# A helical minibinder and the redox motif of a TlpA family reductase

A tryptophan, with its broad indole ring, stands directly before the paired cysteines of the Trp-Cys-Gly-Pro-Cys motif familiar from thioredoxins. Here that motif belongs to the target, a TlpA family protein disulfide reductase from Photobacterium, and the binder is a helical miniprotein of 82 residues.

Target sequence: MIKKMTLLTLLLGGLLNTPFSYAFEDAYGKALSWQGQWKVVNYWAEWCGPCRREIPAFNQLSAELDGQVMMVGVNFDSLTGQALIETMERLNIRFPVLDEPSKIKANLPQPVVLPTTYIVNPQGEPVKMLVGEQSRQDIQKALAAAQSAT

Starting binder sequence: DIVEEFRSLQRRLIRAVQNAGEDNPEELAEILAEMKELAEKIKERLRRAAEAGDDDDDDRELRDMYKYVQHLINTAEKLLSQ

Predicted structure:
């Protein structure tokens, strides 16, 4: 009795175990789900010239990939709230950027050098790290390769 | 050229950091010393630009590079102290 009922309950509990979903917020307070989508996560800072040069391409990718892949920014200086928003506006960043508490919860390795871009799978795991300035094509190639390896 | 020196030092630091678990304090110390020299070159170039009354996009790039180099110096110093 117990073993079979317990085993079935465990299997149903395992099957109904929602993916570990992190309730993350962007700079504007919008909730973001860390799991369930492929993500391109870009670490940046306002003082980082190569980071600033990437922004137009990342804005374009974010618009093109909407609903399929999430482009997500992370501020290296740990800016939050209004200071983060003002900086994003100065730089014309149009893709979502994690608020500082959400950055900590993302649990990605903090890069030493900027820019650094992670490809993150739907399970929330970083599967590729791209160090340095990346073109739109560089990101598309890395994303396609990571998706094919799944 | 200051830009090429910066890129070269950045690549060396990246490689040194990516060899985590294999400390190379001598290489990190060399990188740190060269970054400090580069920071002084940038600072001097910015001083001369200020004297000429020149404040354009190239000067902004140098100021941002100076901040970035100072960040990398601080990072290297922390790694060496561990």

All structures and binding outcomes described here come from computation, not measurement. Every mutation is made in the binder, and each variant is compared with the baseline, the best design up to that point. The first baseline is the starting design, which has no reliably predicted position on the target.

## The binder's first and third helices

Following mutation of isoleucine 14 to lysine, arginine 60 to isoleucine and glutamate 61 to serine, the complex shows impaired predicted binding. The first helix gains a charge at position 14, while the third loses both charged side chains at 60 and 61. Neither design docks reliably, so contacts cannot explain the decline.

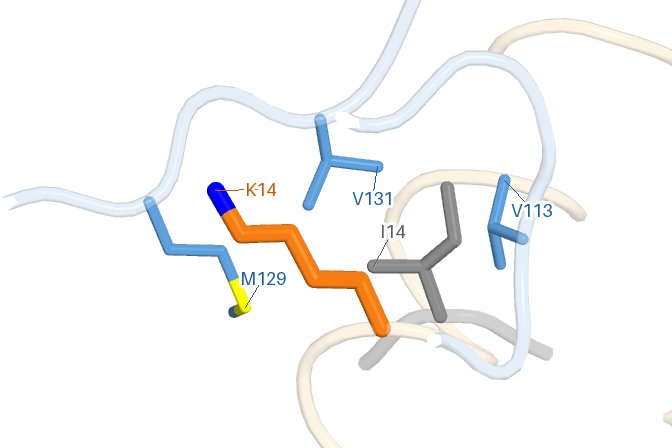
Isoleucine 14 to lysine near target Val113, Met129 and Val131, with the old side chain in gray, the new one in orange and target residues in blue. In every panel, a dashed line is a polar contact in that particular model; only those that persist from model to model count as bonds in the text.

With isoleucine 14 changed to phenylalanine, tyrosine 68 to isoleucine and histidine 71 to phenylalanine, the design is predicted to be an inferior binder. Greasy side chains replace the polar rings at 68 and 71 on the third helix, but the extra hydrophobicity yields no defined interface.

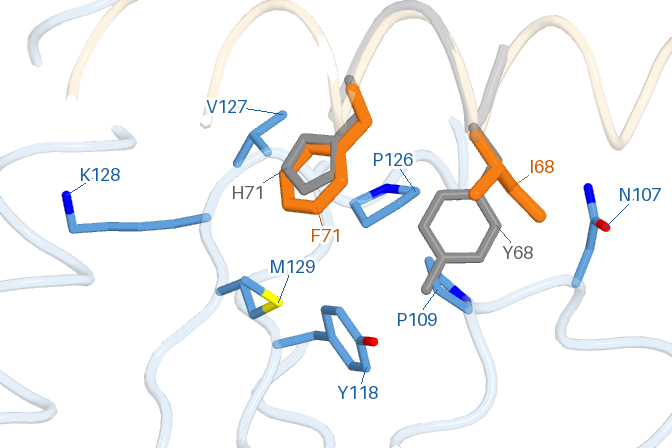
Histidine 71 to phenylalanine and tyrosine 68 to isoleucine near target Pro109, Tyr118 and Met129, with the old binder laid onto the new pose.

When valine 17 goes to alanine and tyrosine 68 to phenylalanine, the computed affinity falls. Both mutations subtract something, bulk from the first helix and a hydroxyl from the third, and their effects cannot be separated.

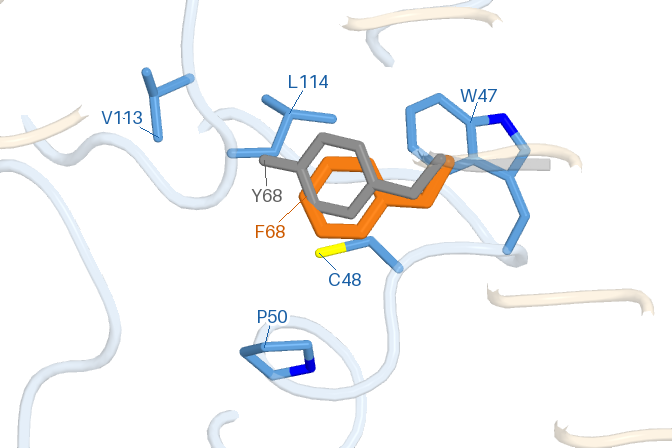
Tyrosine 68 to phenylalanine beside target Trp47, Cys48, Pro50 and Leu114.

With glutamine 18 changed to asparagine, the binder is expected to bind much as before. This first-helix side chain keeps its amide and loses a methylene group. Docking remains uncertain, and the mutation is not kept.

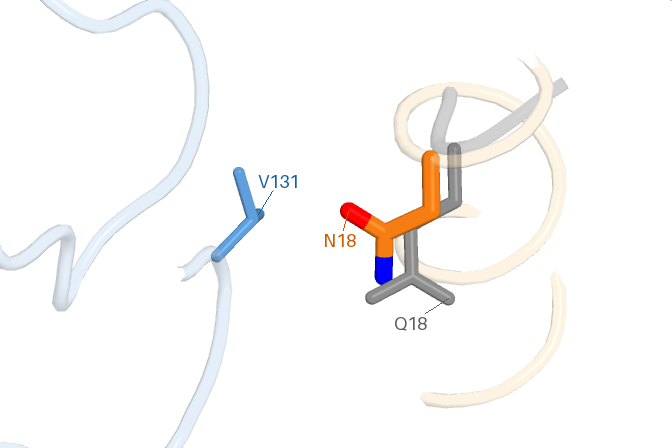
Glutamine 18 to asparagine near target Val131, with the old binder laid onto the new pose.

Swapping glutamine 10 to methionine, aspartate 64 to glycine and lysine 67 to proline leaves a weaker predicted binder. There are no dependable contacts to compare. Glycine and proline both tend to destabilize helices, however, so the third helix may suffer.

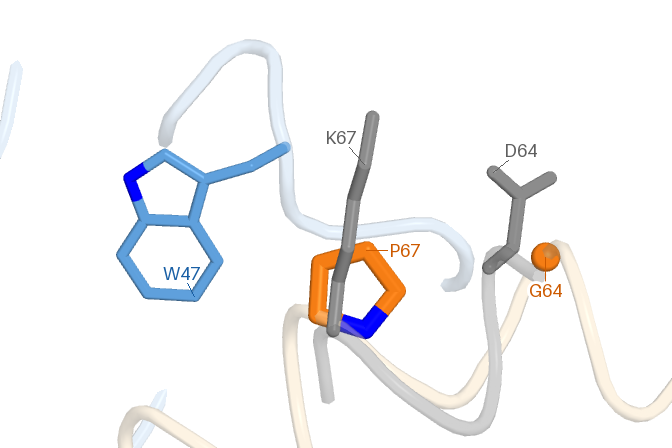
Aspartate 64 to glycine and lysine 67 to proline near target Trp47, with the old binder laid onto the new pose.

Under mutation of isoleucine 14 to valine, asparagine 24 to tyrosine and aspartate 64 to asparagine, predicted binding is roughly preserved. A smaller side chain on the first helix, a ring in a loop and a neutralized charge on the third helix leave the binder without a settled position. The baseline stays as it is.

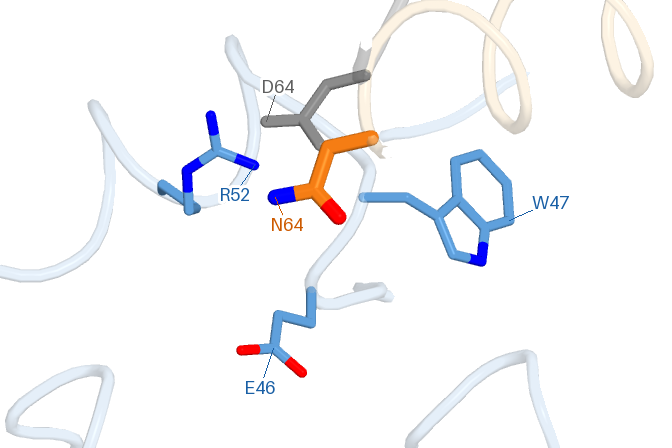
Aspartate 64 to asparagine beside target Glu46, Trp47 and Arg52.

Following mutation of leucine 13 to tyrosine, isoleucine 14 to lysine and tyrosine 68 to phenylalanine, the modelled complex shows poorer binding. Lysine at 14 and phenylalanine at 68 have each appeared in a losing variant already, but neither has been tested alone, and no reliable contacts single out a cause.

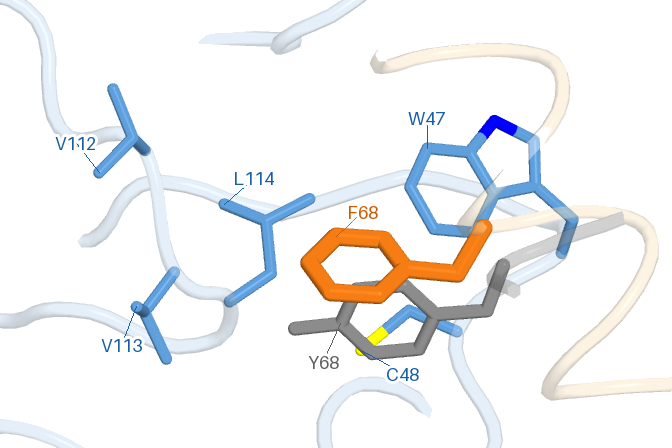
Tyrosine 68 to phenylalanine among target Trp47, Cys48, Val113 and Leu114.

With glutamine 18 changed to isoleucine and tyrosine 68 to lysine, the binder is expected to prove inferior. The first helix trades an amide for a hydrocarbon, and the third trades a flat ring for a flexible cation. How either meets the target is unresolved.

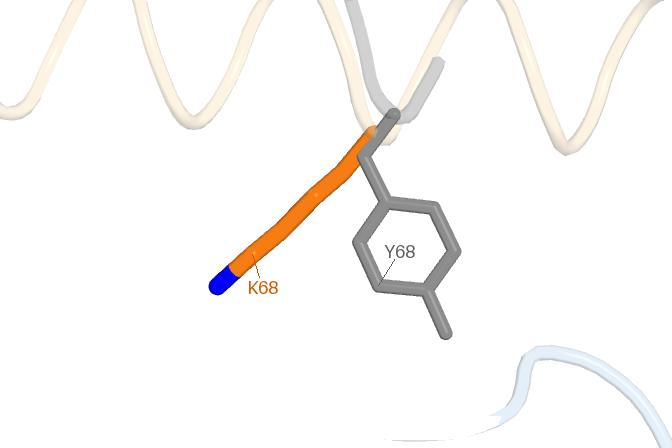
Tyrosine 68 to lysine, with the old binder laid onto the new pose and no target residue close enough to draw.

When arginine 60 goes to aspartate and tyrosine 68 to isoleucine, predicted affinity drops. The charge reversal adds acid beside an aspartate-rich stretch of the binder, and position 68 loses its ring. Either could matter, but the docking is too uncertain to say.

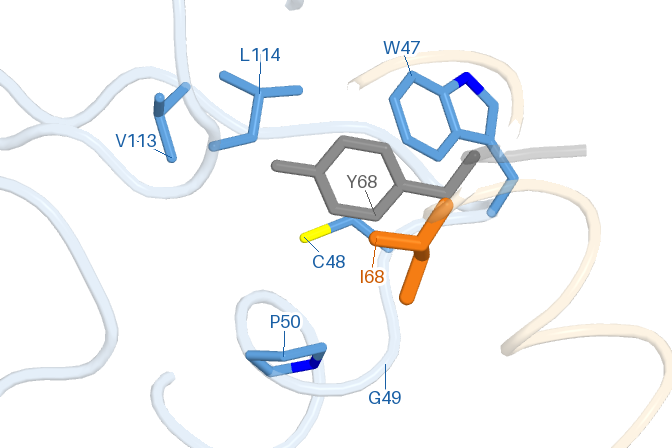
Tyrosine 68 to isoleucine near target Trp47, Cys48, Gly49 and Pro50.

With glutamate 61 changed to valine, the binder is predicted to bind less avidly. This lone mutation suggests that the glutamate is useful, perhaps for its charge or because it suits a helix better than valine does. No trustworthy contact distinguishes these possibilities.

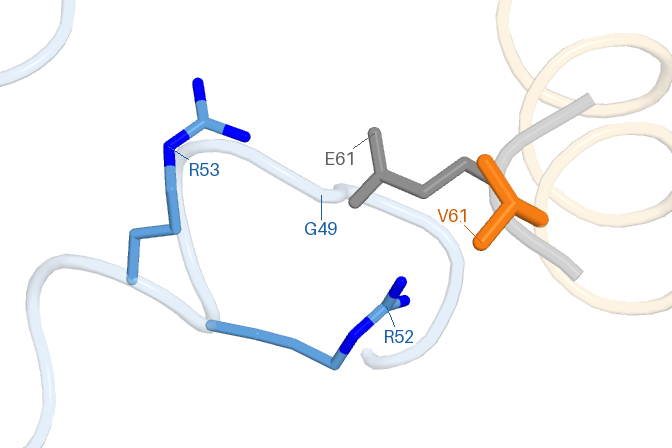
Glutamate 61 to valine near target Gly49, Arg52 and Arg53.

Swapping valine 17 to tyrosine leaves an about equally good binder in the prediction. The first helix tolerates the larger ring but gains no definite place on the target. The starting design remains the baseline.

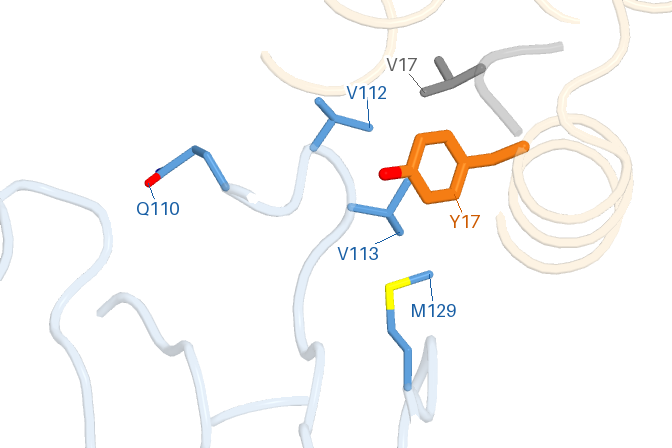
Valine 17 to tyrosine near target Gln110, Val112, Val113 and Met129.

## Around the target's Trp47

Under mutation of aspartate 64 to phenylalanine, predicted binding is improved. The binder now takes up a well-defined position, with Phe64 on its third helix resting against target Glu46, Trp47 and Arg52. A phenyl ring can cover both an indole and the aliphatic stems of charged residues, whereas aspartate offers little nonpolar surface and might be repelled by the target's Glu46. Charge removal alone seems an unlikely explanation, since the earlier variant containing asparagine here brings no gain. This variant becomes the baseline.

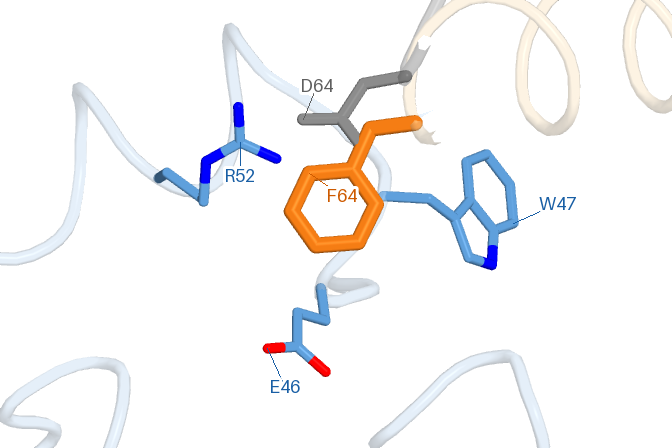
Aspartate 64 to phenylalanine against target Glu46, Trp47 and Arg52.

Following mutation of tyrosine 68 to methionine, the complex shows severely impaired predicted binding. In the baseline, binder Tyr68 lies against target Trp47, Cys48 and Pro50 and forms a hydrogen bond to the backbone of target Leu114, bridging two segments of the site. With methionine, the defined binding mode disappears. A rigid ring tipped with a hydroxyl probably serves both roles at once, which would fit the losses in all the earlier variants that replace this tyrosine, even with phenylalanine.

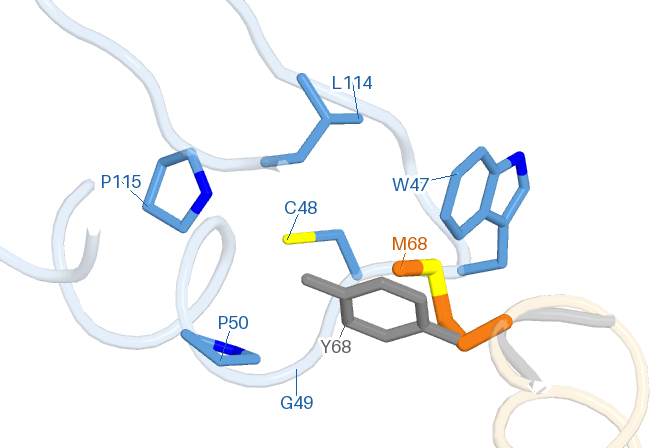
Tyrosine 68 to methionine near target Trp47, Cys48, Pro50 and Leu114, with the variant laid onto the earlier design's pose.

With phenylalanine 64 changed to glycine, the design is predicted to be a far inferior binder. No side chain remains to cover target Glu46, Trp47 and Arg52, and the docking becomes unreliable again. Glycine is also uncharged, so the result supports a role for the ring itself, although a loosened helix may add to the loss. The binder keeps Phe64.

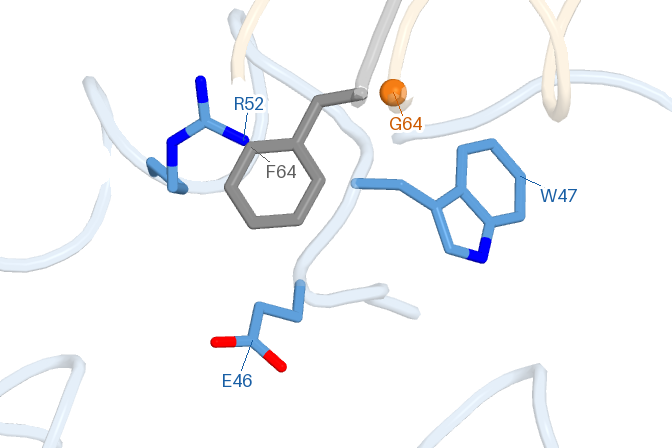
Phenylalanine 64 to glycine beside target Glu46, Trp47 and Arg52.

## The target's Val112, Val113 and Val131

When isoleucine 14 goes to valine and threonine 75 to serine, computed affinity rises sharply. Each side chain loses a carbon. On the first helix, binder Ile14 touches target Val113, whereas its replacement meets target Val131. On the third, binder Ser75 does what the threonine did, lying against target Val112 and hydrogen bonding to its backbone.

The neighbors adjust as well. Binder Val17 gains contact with target Val131, while binder His71 settles against target Val113 and moves its hydrogen bond from the backbone of target Val112 to that of Leu114. Smaller side chains may let the helices seat more snugly on this nonpolar surface. Neither mutation can take the credit alone, and valine 14 has already appeared in a neutral variant that lacks a defined interface. Both mutations pass into the baseline.

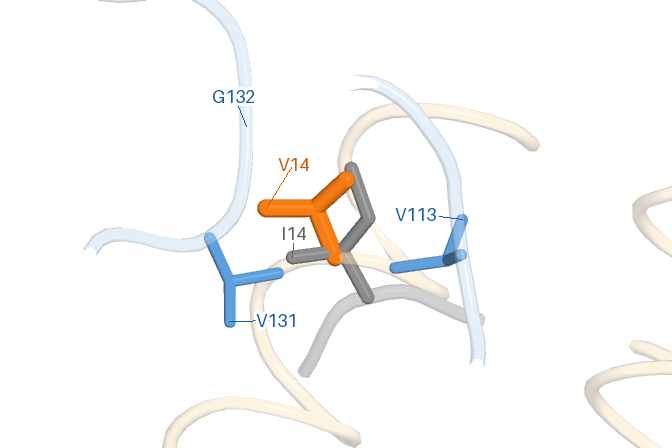
Isoleucine 14 to valine near target Val113, Val131 and Gly132.

With valine 17 changed to glycine, the binder is expected to bind far less avidly. Binder Val17 spans target Val113 and Val131, whereas glycine only grazes the latter. Binder Leu13 picks up a contact with target Val113, evidently without making up the difference. Lost nonpolar bulk and a more flexible helix are plausible causes. A need for bulk also fits the earlier tolerance of tyrosine and the decline of the variant containing alanine. The valine stays.

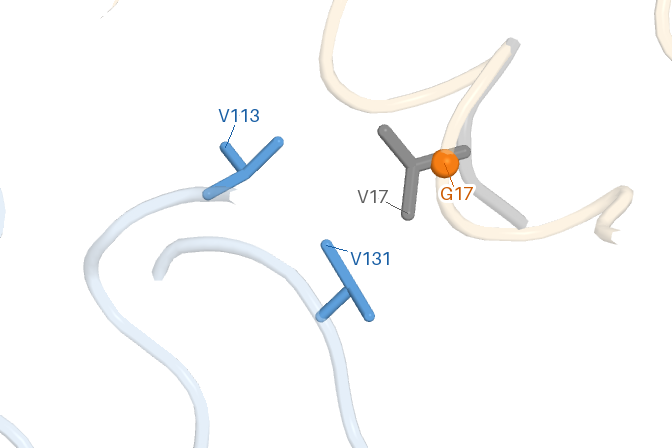
Valine 17 to glycine opposite target Val113 and Val131.

Swapping glutamine 18 to lysine, lysine 67 to isoleucine and lysine 78 to isoleucine leaves a stronger predicted binder. Binder Lys18 still leans on target Val131, though it gives up the glutamine's hydrogen bond to that residue's backbone. Binder Ile67 meets target Trp47 as the lysine did, now with a wholly nonpolar side chain. Farther along the third helix, Ile78 reaches target Val112, where the lysine had no lasting contact. Wider hydrophobic coverage may outweigh the lost hydrogen bond, but no variant separates these mutations. All three join the baseline.

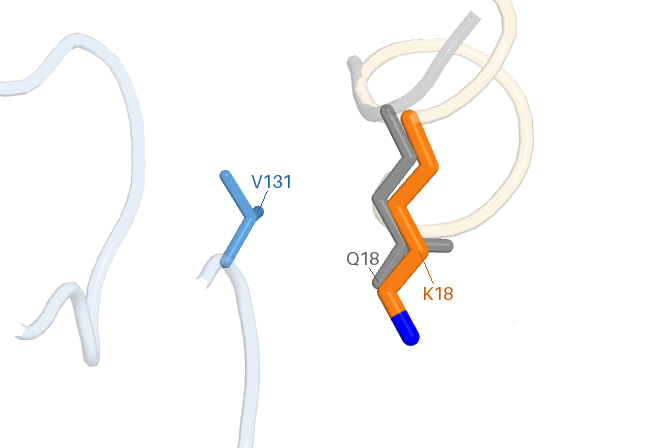
Glutamine 18 to lysine beside target Val131.

## Across the site, from the target's Val131 to Arg52

Under mutation of valine 14 to histidine and tyrosine 68 to lysine, predicted binding is greatly impaired. In the baseline, binder Val14 fits against target Val131 and Gly132, and binder Tyr68 links the redox motif to the backbone of target Leu114. The variant has no dependable placement. Histidine may be too large or polar for its spot, and lysine would bring a charge to a mostly nonpolar surface. Since replacing the tyrosine alone can cause a large loss, the histidine's share is unknown. Neither mutation is kept.

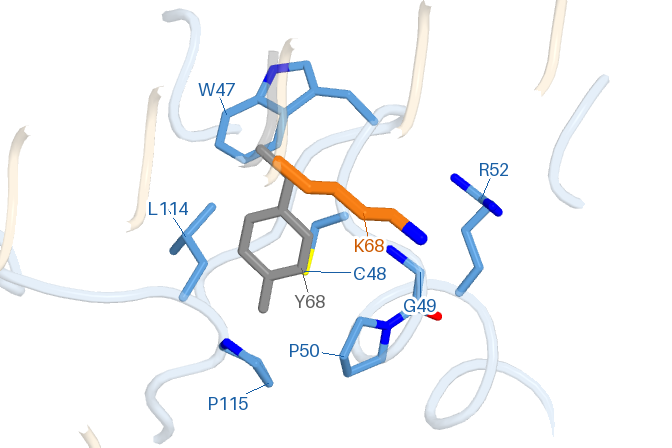
Tyrosine 68 to lysine near target Trp47, Cys48, Pro50 and Leu114, with the variant laid onto the earlier design's pose.

Following mutation of glutamate 61 to methionine and isoleucine 67 to leucine, the modelled complex shows much weaker binding. In the baseline, binder Glu61 forms a salt bridge with target Arg52, and binder Ile67 rests on target Trp47. The variant no longer docks in a defined way. Loss of the charge pair is a reasonable suspect, because the variants with serine or valine at 61 also decline, although the different branching of leucine may contribute. The baseline is unchanged.

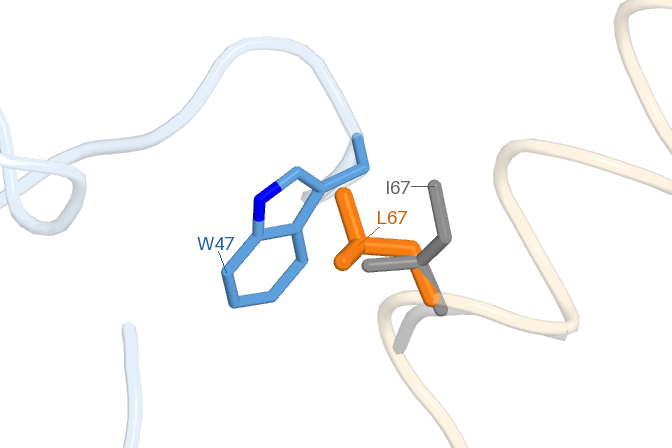
Isoleucine 67 to leucine beside target Trp47, with the variant laid onto the earlier design's pose.

## The whole interface

The best design overall combines isoleucine 14 to valine, glutamine 18 to lysine, aspartate 64 to phenylalanine, lysine 67 to isoleucine, threonine 75 to serine and lysine 78 to isoleucine. It has a confidently modelled interface and is predicted to bind far better than the starting design.

Final binder sequence: DIVEEFRSLQRRLVRAVKNAGEDNPEELAEILAEMKELAEKIKERLRRAAEAGDDDDDDRELRFMYIYVQHLINSAEILLSQ

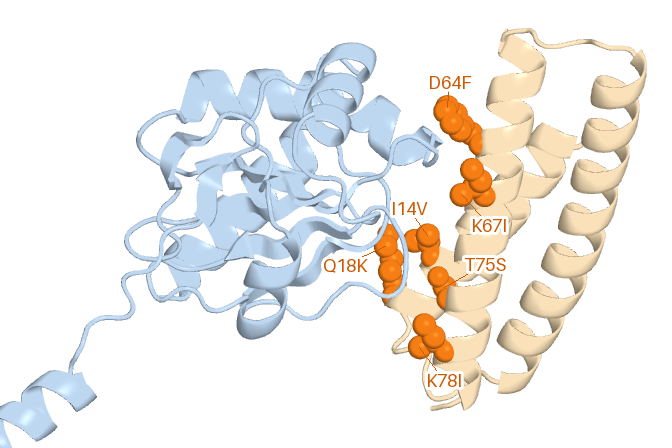
The whole final complex, with the target in pale blue, the binder in pale orange and the side chains that differ from the start as orange spheres.

The predictions favor a binder whose third helix surrounds target Trp47 with rings and hydrocarbon. The clearest evidence is for phenylalanine at 64 and tyrosine at 68, each supported by single mutations. Binder Ile67 and His71 complete the enclosure, with the histidine also touching target Phe76, Val113 and Leu114. Polar groups within this patch have partners in the target's backbone: binder Tyr68 and His71 hydrogen bond to target Leu114, and binder Ser75 to target Val112.

Over the target's valines, the favored side chains are compact and nonpolar. Binder Val14 and Val17 together cover target Val113, Val131 and Gly132, with binder Lys18 alongside, while binder Ile78 and Leu79 cover target Val112. Of these choices, only the valine at 17 is tested in isolation. At the rim, the predictions favor glutamate at 61 opposite target Arg52. Binder Arg7 lies near the like-charged target Arg53, a possible liability that no variant probes.

The predictions argue against glycine at 17 or 64, against removing the negative charge at 61, and against every tested replacement for the tyrosine at 68. They favor added hydrophobic surface where it meets nonpolar parts of the target and leaves that tyrosine and the salt bridge in place.